Designing a nanobody against a phosphoribosyl transferase

The target is a phosphoribosyl transferase from Parvularculaceae, possibly a single domain of the protein.

Target sequence: MKLADKLLAFADAKPVVYALPRGGLPVAEEAAKRLHAPLDIILVRKLGAPGHEELAIGAIVDGAAPVTILHKDIIAELGVSEAYIEKTKKAALEEIERRRALYMKDRPPVSPKDRTVIIVDDGLATGATMEAAATAMRKAGAAKIVVAVPVAPEEAVRDLAKIADEVIAVATPSPFWSVGGWYQSFPQLTDDDVVETLARHHAQTPSNEDRNTP

Starting nanobody sequence: QVQLQESGGGLVQAGGSLRLSCAASGRTFSNYQFGWFRQAPGKEREFVAAINWRSGTTYDADSVKGRFAISRDNAKNTVYLQMNSLKPEDTAVYYCAAQDLGASDSVSGLKEYWGQGTQVTVSS

In silico complex, binder last:
């Protein structure tokens, strides 16, 4: 795939590949295979505005210290209460914890600290989910943050470049239309698909515990 | 669930003007992108113009740049296509389309909505 080819430049950095599930996982798996890199996930949950849940007021990213991203201008414009924000954050975090337990089972997480991290999704629309993921990786001590997607709007690429060290988009169509044209056979992934993919990659990739050679 | 209804098509002489309207109903459109496409007989549908609902940013196809202008009226949930300096090659069925760019964490969750089309005929 064209994205994985562009990522070969990072092979010597011993990168870690993180997928934004569910749609990002097949793309991330191919990249991780090409790079001989570990594959993990990042769980992000958008926080919806009251009465307008399609309008994001922020996002939560999981981790040892969950990261909350708030869109303060939207919150102020809509008069969103602190009580609503806290309630919505709590619900989002509970869902994130449930999904992590489902997907990761007993597999140890791969630490981003001092690593080159490659965060992958199947494509960006607003870029807000990827922005939250990249911000969380910076907070976790990643040495270098690479955002990688097959397709994104130019505006999203520019905005993410303010956060990530590199942003790689195979295509930046203008205008951003006809999603089916970019993903001719776009699968609807299930939770079981995610579990199977992570298990398959883990079995094919040596862990730190299996490295007994110099 | 977005419904789109075009209007304003018709017959016009070359050099003339028309304004197409696309009335949208359903949901709040803050993260939507709206656009106009056209399809001439025997040809594939082609992009004409688009507007991001929130930002007002517009995009024009090269074939219509400087002649057509897309705009919106937030209060009426309506998108317009002002067509000036019309040529016979602008003759087509014009379709309104919408896409919610903020609907999904992944591209696979995006949906497109299309109107029924309105005929524009430019006589020479």
């Amino acid at each position: 795939m064209k994205l994985a080819d562009k990522l070969l430049a990072f092979a010597d950095a011993k990168p870690v590949v993180y997928a934004l599930p569910r749609g990002g996982l097949p793309v991330a798996e191919e990249a991780a295979k090409r790079l001989h890199a570990p594959l993990d996930i990042i769980l992000v949950r958008k926080l919806g505005a009251p009465g307008h849940e399609e309008l994001a007021i922020g996002a939560i990213v999981d981790g040892a210290a969950p990261v909350t991203i708030l869109h303060k201008d939207i919150i102020a414009e809509l008069g969103v209460s602190e009580a609503y924000i806290e309630k919505t954050k709590k619900a989002a975090l509970e869902e994130i914890e449930r999904r992590r337990a489902l997907y990761m089972k007993d597999r140890p997480p791969v630490s981003p600290k001092d690593r080159t991290v490659i965060i992958v999704d199947d494509g960006l629309a607003t870029g807000a989910t990827m922005e939250a993921a990249a911000t969380a990786m910076r907070k976790a001590g990643a040495a270098k943050i690479v955002v990688a997607v097959p397709v994104a709007p130019e505006e999203a690429v520019r905005d993410l470049a303010k956060i990530a060290d590199e942003v790689i988009a195979v295509a930046t169509p203008s205008p951003f239309w006809s999603v089916g044209g970019w993903y001719q056979s776009f699968p609807q992934l299930t939770d079981d698909d995610v579990v199977e993919t992570l298990a398959r990659h883990h079995a094919q990739t040596p862990s730190n515990e299996d490295r007994n050679t110099p | 669930q977005v419904q789109l209804q075009e209007s304003g098509g018709g017959l016009v002489q070359a050099g003339g003007s028309l304004r197409l309207s696309c009335a949208a109903s359903g949901r709040t459109f803050s993260n939507y992108q709206f656009g106009w496409f056209r399809q001439a007989p025997g040809k594939e549908r082609e992009f004409v113009a688009a507007i991001n609902w929130r930002s007002g940013t517009t995009y024009d196809a090269d074939s219509v740049k400087g002649r057509f202008a897309i705009s919106r009226d937030n209060a009426k949930n309506t998108v317009y296509l002002q067509m000036n300096s019309l040529k016979p090659e602008d003759t087509a069925v014009y379709y309104c389309a919408a896409q919610d760019l903020g609907a999904s964490d992944s591209v696979s969750g995006l949906k497109e909505y299309w109107g029924q089309g309105t005929q524009v005929t430019v006589s020479s």

The site includes the target's D122–G127 loop, the stretch from S174 to Q188, and charged residues such as K46, E54, E155 and D159. Numbering is sequential along each chain, not an antibody scheme. All structures and binding effects here are computed predictions and may be mistaken. Each variant adds swaps to the best nanobody so far, called the reference. The first reference is the starting design, which has no reliable modelled pose.

1. What does S108T/L110A do? Both swaps lie in CDR3, where no contacts can yet be assigned. Result: Predicted affinity falls, and the start remains the reference. The variant also lacks a dependable pose, so contacts offer no explanation.

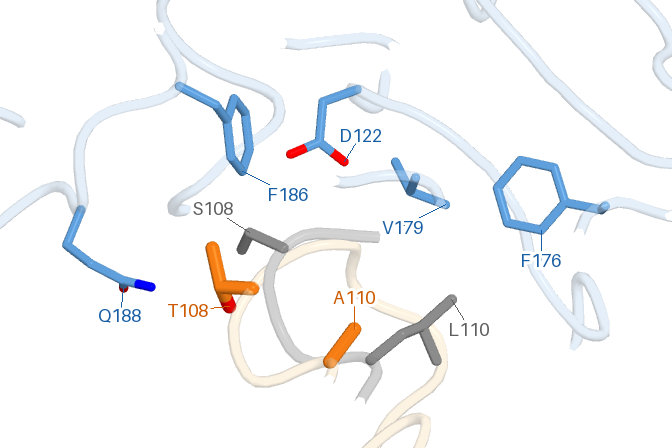
S108T/L110A near target D122, F176 and F186, with old side chains gray, new ones orange and target residues blue. Here and below, any dashes link polar atoms that lie close in one sampled model; the text counts only contacts that most of the models share.

2. How does D105N/S108I fare? It removes a charge and adds a branched hydrocarbon at two CDR3 positions with no known partners. Result: It ranks lower and is dropped. Its placement is still uncertain, leaving the cause unknown.

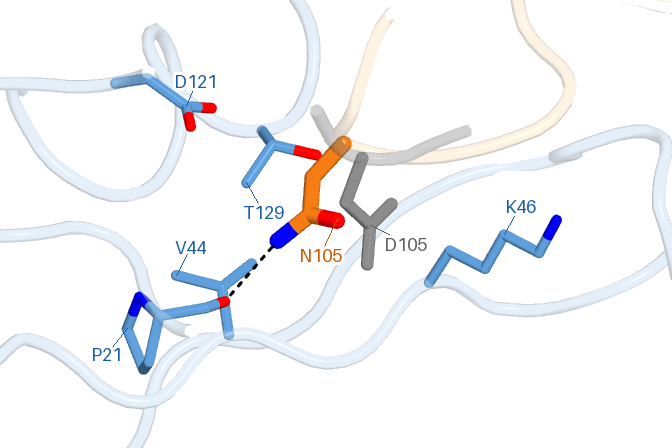
D105N with target K46, D121 and T129.

3. What about G35S/S108L, in CDR1 and CDR3? Neither old residue has an established contact. Result: The pair is predicted to diminish binding and is discarded. Again there is no settled interface to interpret.

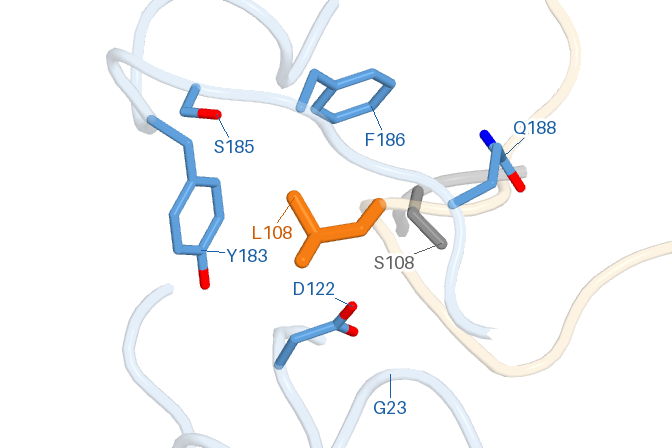
S108L with target D122, Y183 and F186.

4. What follows from Y32F/A98Q? CDR1 loses a hydroxyl and CDR3 gains an amide, at positions whose partners are unknown. Result: Predicted affinity rises, and this variant becomes the reference. A credible pose emerges, with F32 against target A125, T126 and F176, and Q98 grazing target W177. A plain ring may suit that largely nonpolar patch, though either swap could be responsible.

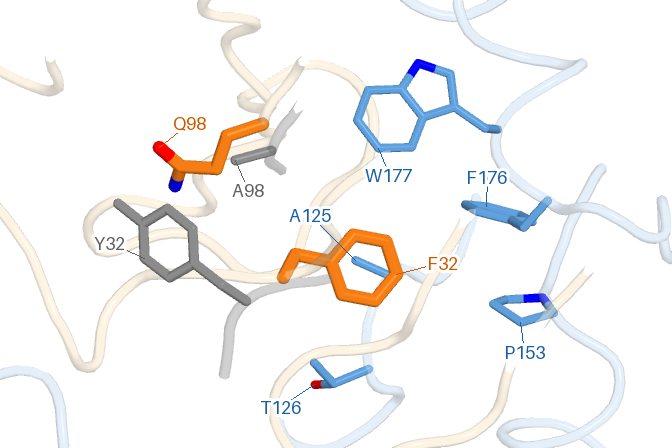
Y32F/A98Q with target A125, T126, F176 and W177.

5. How does N52R/S108F compare? N52 in CDR2 only brushes target E155, while S108 hydrogen-bonds to target D122 and rests on F186. Result: It ranks far higher and takes over as the reference. R52 forms a salt bridge with target E155, and F108 nestles among target D122, V151, V179, G180, Y183 and F186. The binder's V107 also gains a backbone hydrogen bond to target G123. Charge pairing and filling a mostly hydrophobic pocket probably help, but their shares cannot be separated.

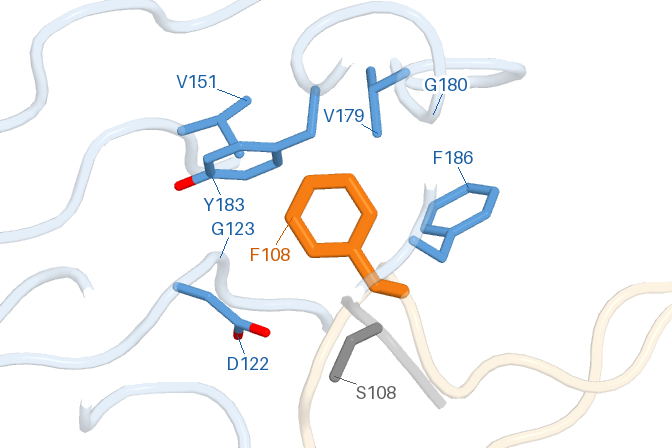
S108F with target D122, V151, V179, Y183 and F186.

6. What is the effect of F32V/V107N? F32 covers target A125, T126 and F176. V107 in CDR3 bonds to the backbone of target G123 and lies against F176 and V179. Result: Predicted affinity falls sharply, so the reference stands. The pose becomes unreliable, plausibly because one swap shrinks a hydrophobic contact and the other puts a polar amide into one.

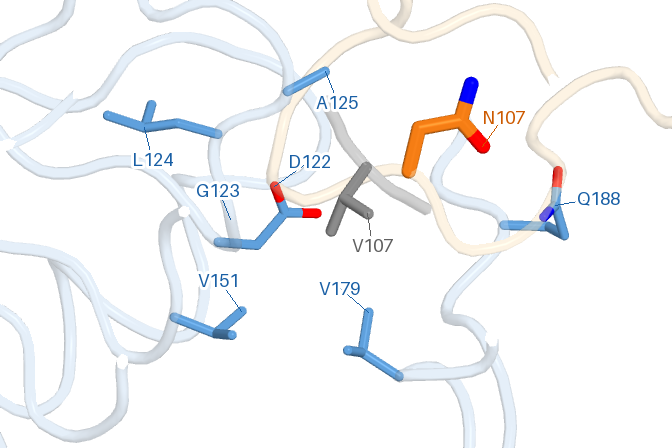
V107N laid onto the earlier pose, with target G123, L124 and V179.

7. What happens with F34M/G35K? Both CDR1 residues make only glancing contact with target W177. Result: The variant ranks far lower and is set aside. No trustworthy pose remains. Such light contacts hardly explain this, although lysine may not fit where glycine sat.

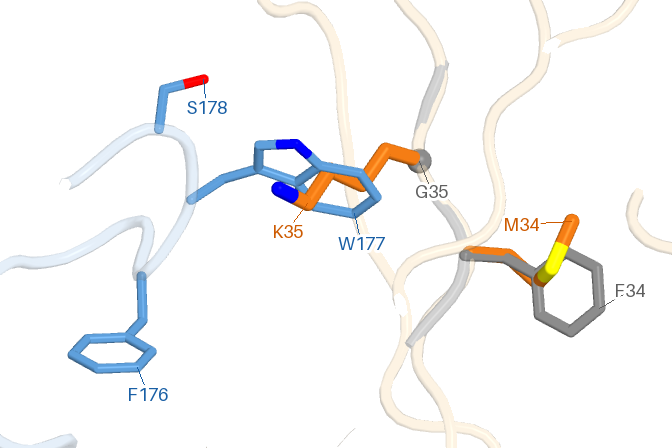
F34M/G35K laid onto the earlier pose, with target F176, W177 and S178.

8. Where does Y59R/D105S land? Y59 in CDR2 skims target E155 and S174. D105 hydrogen-bonds to the target backbone from A125 through A128, and to the T126 side chain. Result: These swaps are predicted to diminish binding greatly and are not kept. The model no longer places the binder with confidence. Aspartate suits the backbone NH groups at the start of a helix, and short, neutral serine probably cannot replace it, though R59 may also contribute.

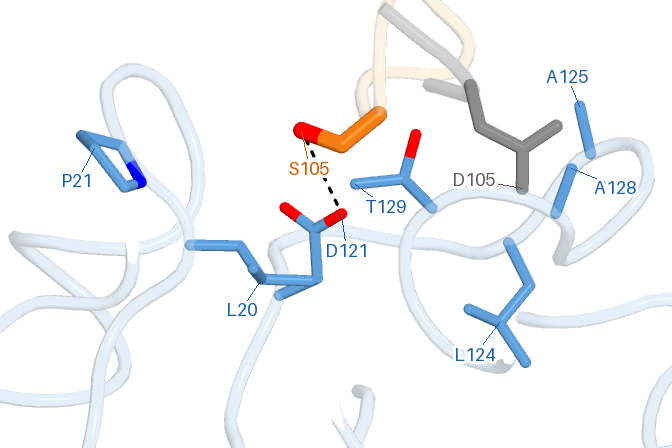
D105S with target L124, A125, A128 and T129.

9. What does F29L/S55R bring? F29 in CDR1 leans on target H52, and S55 in CDR2 has no consistent partner. Result: It ranks higher, giving a new reference. L29 touches target H52 and E54, while R55 lies along target E155 and forms a salt bridge with D159. Another positive charge beside these acids is a plausible benefit, though it is not tested alone.

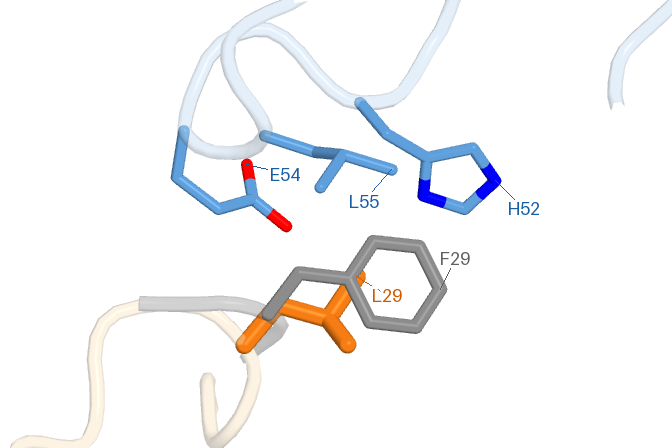
F29L with target H52, E54 and L55.

10. How does S30G/N31F/Y59F perform? In CDR1, S30 rests on target E54 and N31 has no lasting contact. Y59 hydrogen-bonds to target E155. Result: The trio is predicted to boost binding and is carried forward. G30 scarcely reaches target E54, F31 finds no stable partner, and F59 settles on target P175. The binder's R52 and R55 gain hydrogen bonds to the backbone of target P175 and T126, respectively. Removing the hydroxyl may let these arginines seat better.

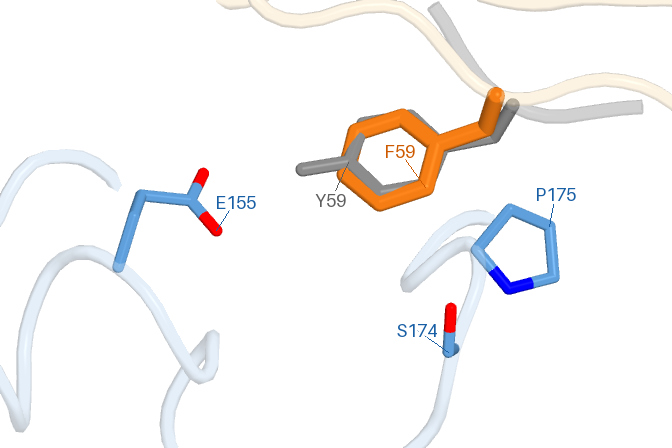
Y59F with target E155, S174 and P175.

11. What comes of G30P/F59L/F108R? G30 grazes target E54, F59 sits on target P175, and F108 contacts target D122, V151, V179 and Y183. Result: Predicted affinity falls, leaving the reference unchanged. P30 and L59 retain their partners. R108 makes a salt bridge with target D122 but leaves V151, V179 and Y183, and the binder's R52 and R55 lose their bonds to the target backbone. The new charge pair apparently cannot offset these losses.

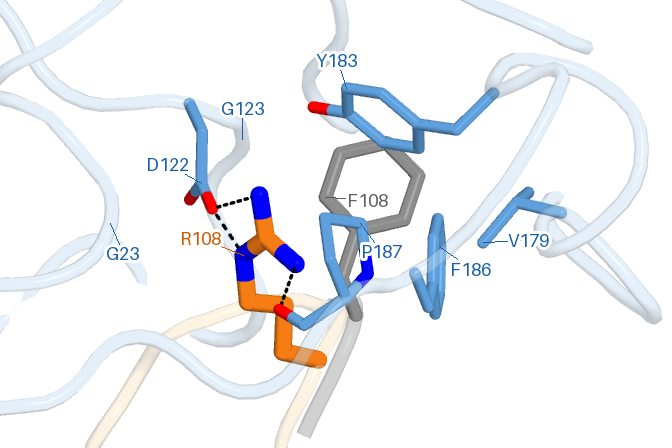
F108R with target D122, V179, Y183 and F186.

12. How about L29T/V107I/E112R? L29 lightly touches target K46 and E54, and V107 meets target G123, F176 and V179. E112 in CDR3 hydrogen-bonds to target W177. Result: The variant ranks much lower and is rejected. T29 makes a backbone hydrogen bond with target K46, I107 trades target V179 for A125, and R112 moves to target G181 and W182. The binder's Q33 and R52 lose bonds to the backbone of target F176 and P175. Reversing the charge at 112 may shift the interface unfavorably.

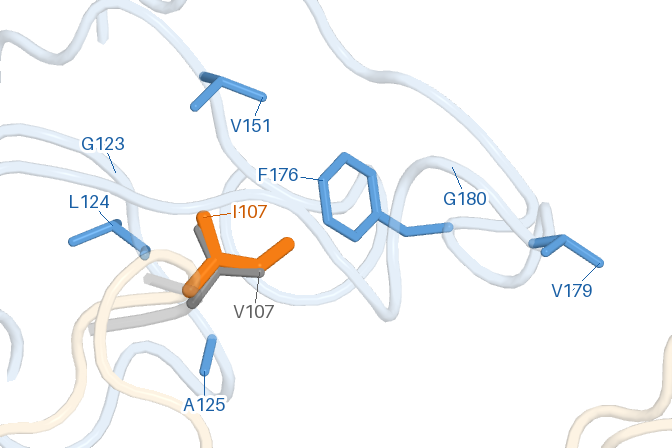
V107I with target G123, A125, F176 and V179.

13. What does F34Q/S104G/L110V change? F34 brushes target W177, S104 in CDR3 has no persistent partner, and L110 bonds through its backbone to target Q184. Result: Predicted affinity rises, making this the reference. The swapped positions keep the same contacts. Elsewhere, F31 reaches target E54, V107 adds target L124, and the binder's R54 replaces R55 in bonding to target T126. R55 also loses a salt bridge with target E131. The benefit seems indirect, perhaps through altered loop shape.

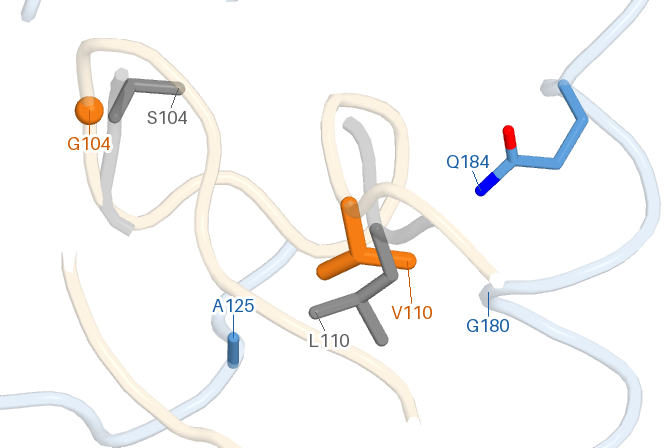
S104G/L110V with target A125, G180 and Q184.

14. What is the outcome of L29W/S106Y/E112I? L29 bonds through its backbone to target K46, while S106 in CDR3 and E112 hydrogen-bond to target D122 and W177, respectively. Result: It ranks far below the reference, which is retained. The pose is now doubtful. Two bulky rings may crowd the interface, and isoleucine's side chain cannot hydrogen-bond.

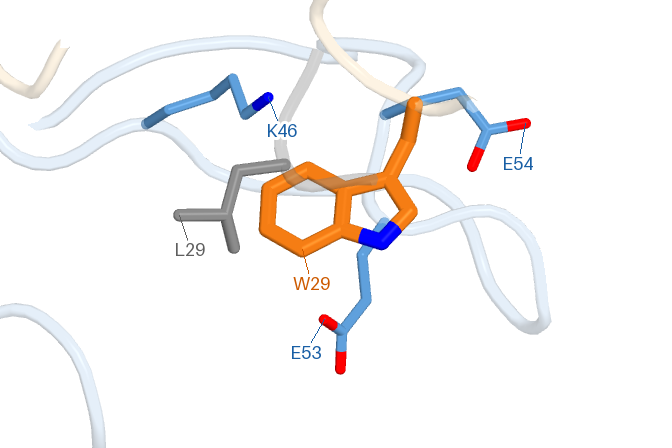
L29W laid onto the earlier pose, with target K46, E53 and E54.

15. How does F31D/R52K do? F31 lies on target E54, and R52 pairs with target E155 while bonding to the backbone of P175. Result: Predicted affinity falls steeply, and neither swap is adopted. No convincing pose survives. D31 may repel target E54, and lysine, despite keeping the charge, may be unable to bridge two partners as arginine does.

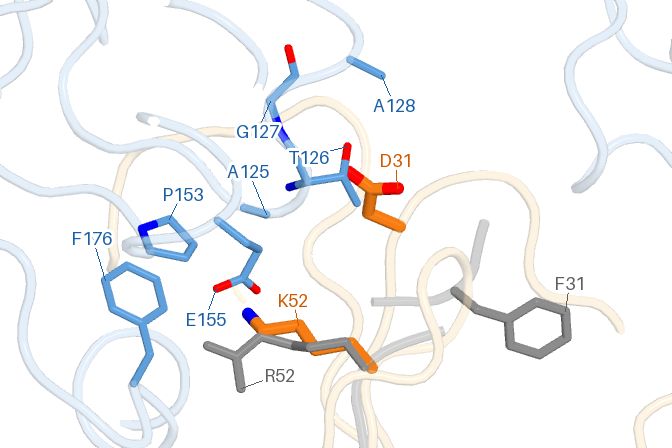
F31D/R52K laid onto the earlier pose, with target T126, E155 and F176.

16. What does F32W/F108S/K111E yield? F32 covers target A125, T126 and F176. F108 fills the pocket by target V151, V179 and Y183, and K111 in CDR3 just reaches target Q184. Result: The swaps are predicted to diminish binding markedly and are left out. W32 keeps the same neighbors, E111 has no regular contact, and S108 offers only a hydrogen bond to target D122. Emptying the pocket is a likely cause, though the binder also loses contacts with target K46 and T126.

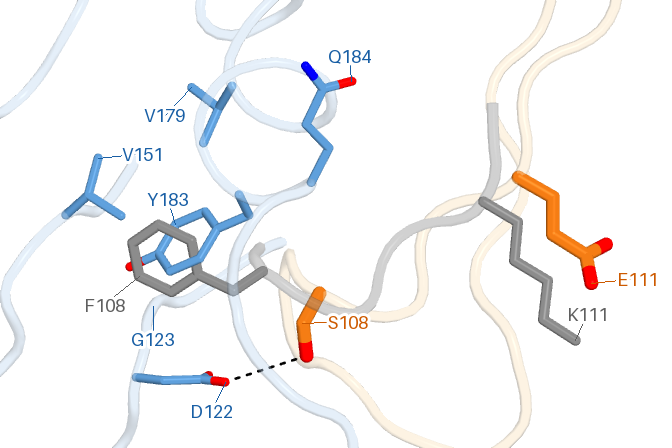
F32W/F108S/K111E's swaps F108S and K111E, with target D122, V151, V179, Y183 and Q184.

The best design overall is variant 13, which accumulates the swaps from variants 4, 5, 9, 10 and 13. It ranks far above the start and has a confidently predicted interface.

Final sequence: QVQLQESGGGLVQAGGSLRLSCAASGRTLGFFQQGWFRQAPGKEREFVAAIRWRRGTTFDADSVKGRFAISRDNAKNTVYLQMNSLKPEDTAVYYCAQQDLGAGDSVFGVKEYWGQGTQVTVSS

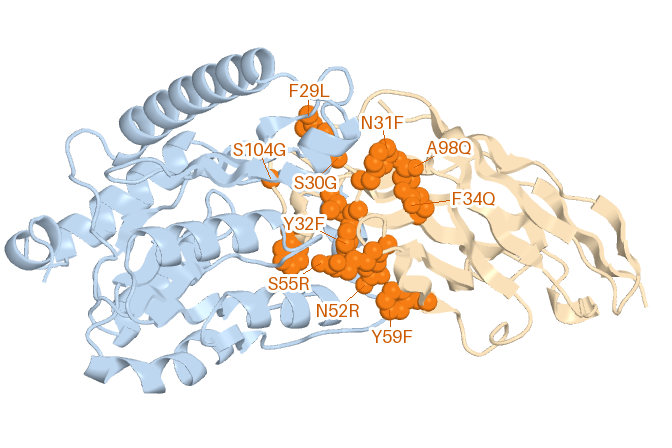
The final complex, with the target pale blue, the binder pale orange and side chains that differ from the start as orange spheres.

The predictions favor a CDR3 that grips the target's D122–G127 loop, with aspartate at 105 for the backbone, serine at 106 for D122, and valine at 107 alongside. They favor phenylalanine at 108 for the pocket lined by target V151, V179 and Y183, at 32 for target A125, T126 and F176, and at 59 for target P175. In CDR2, arginines at 52, 54 and 55 meet target E155, E131 and D159. The binder's Q33, F37, A50, A97, Q99 and E112 surround target W177.

Changes to avoid, on these predictions, include small or polar replacements for the binder's hydrophobic contacts, removing the acids at 105 or 112, added bulk at 35 or 106, an acid at 31, and lysine at 52. Every variant combines swaps, so these single-position preferences remain inferences.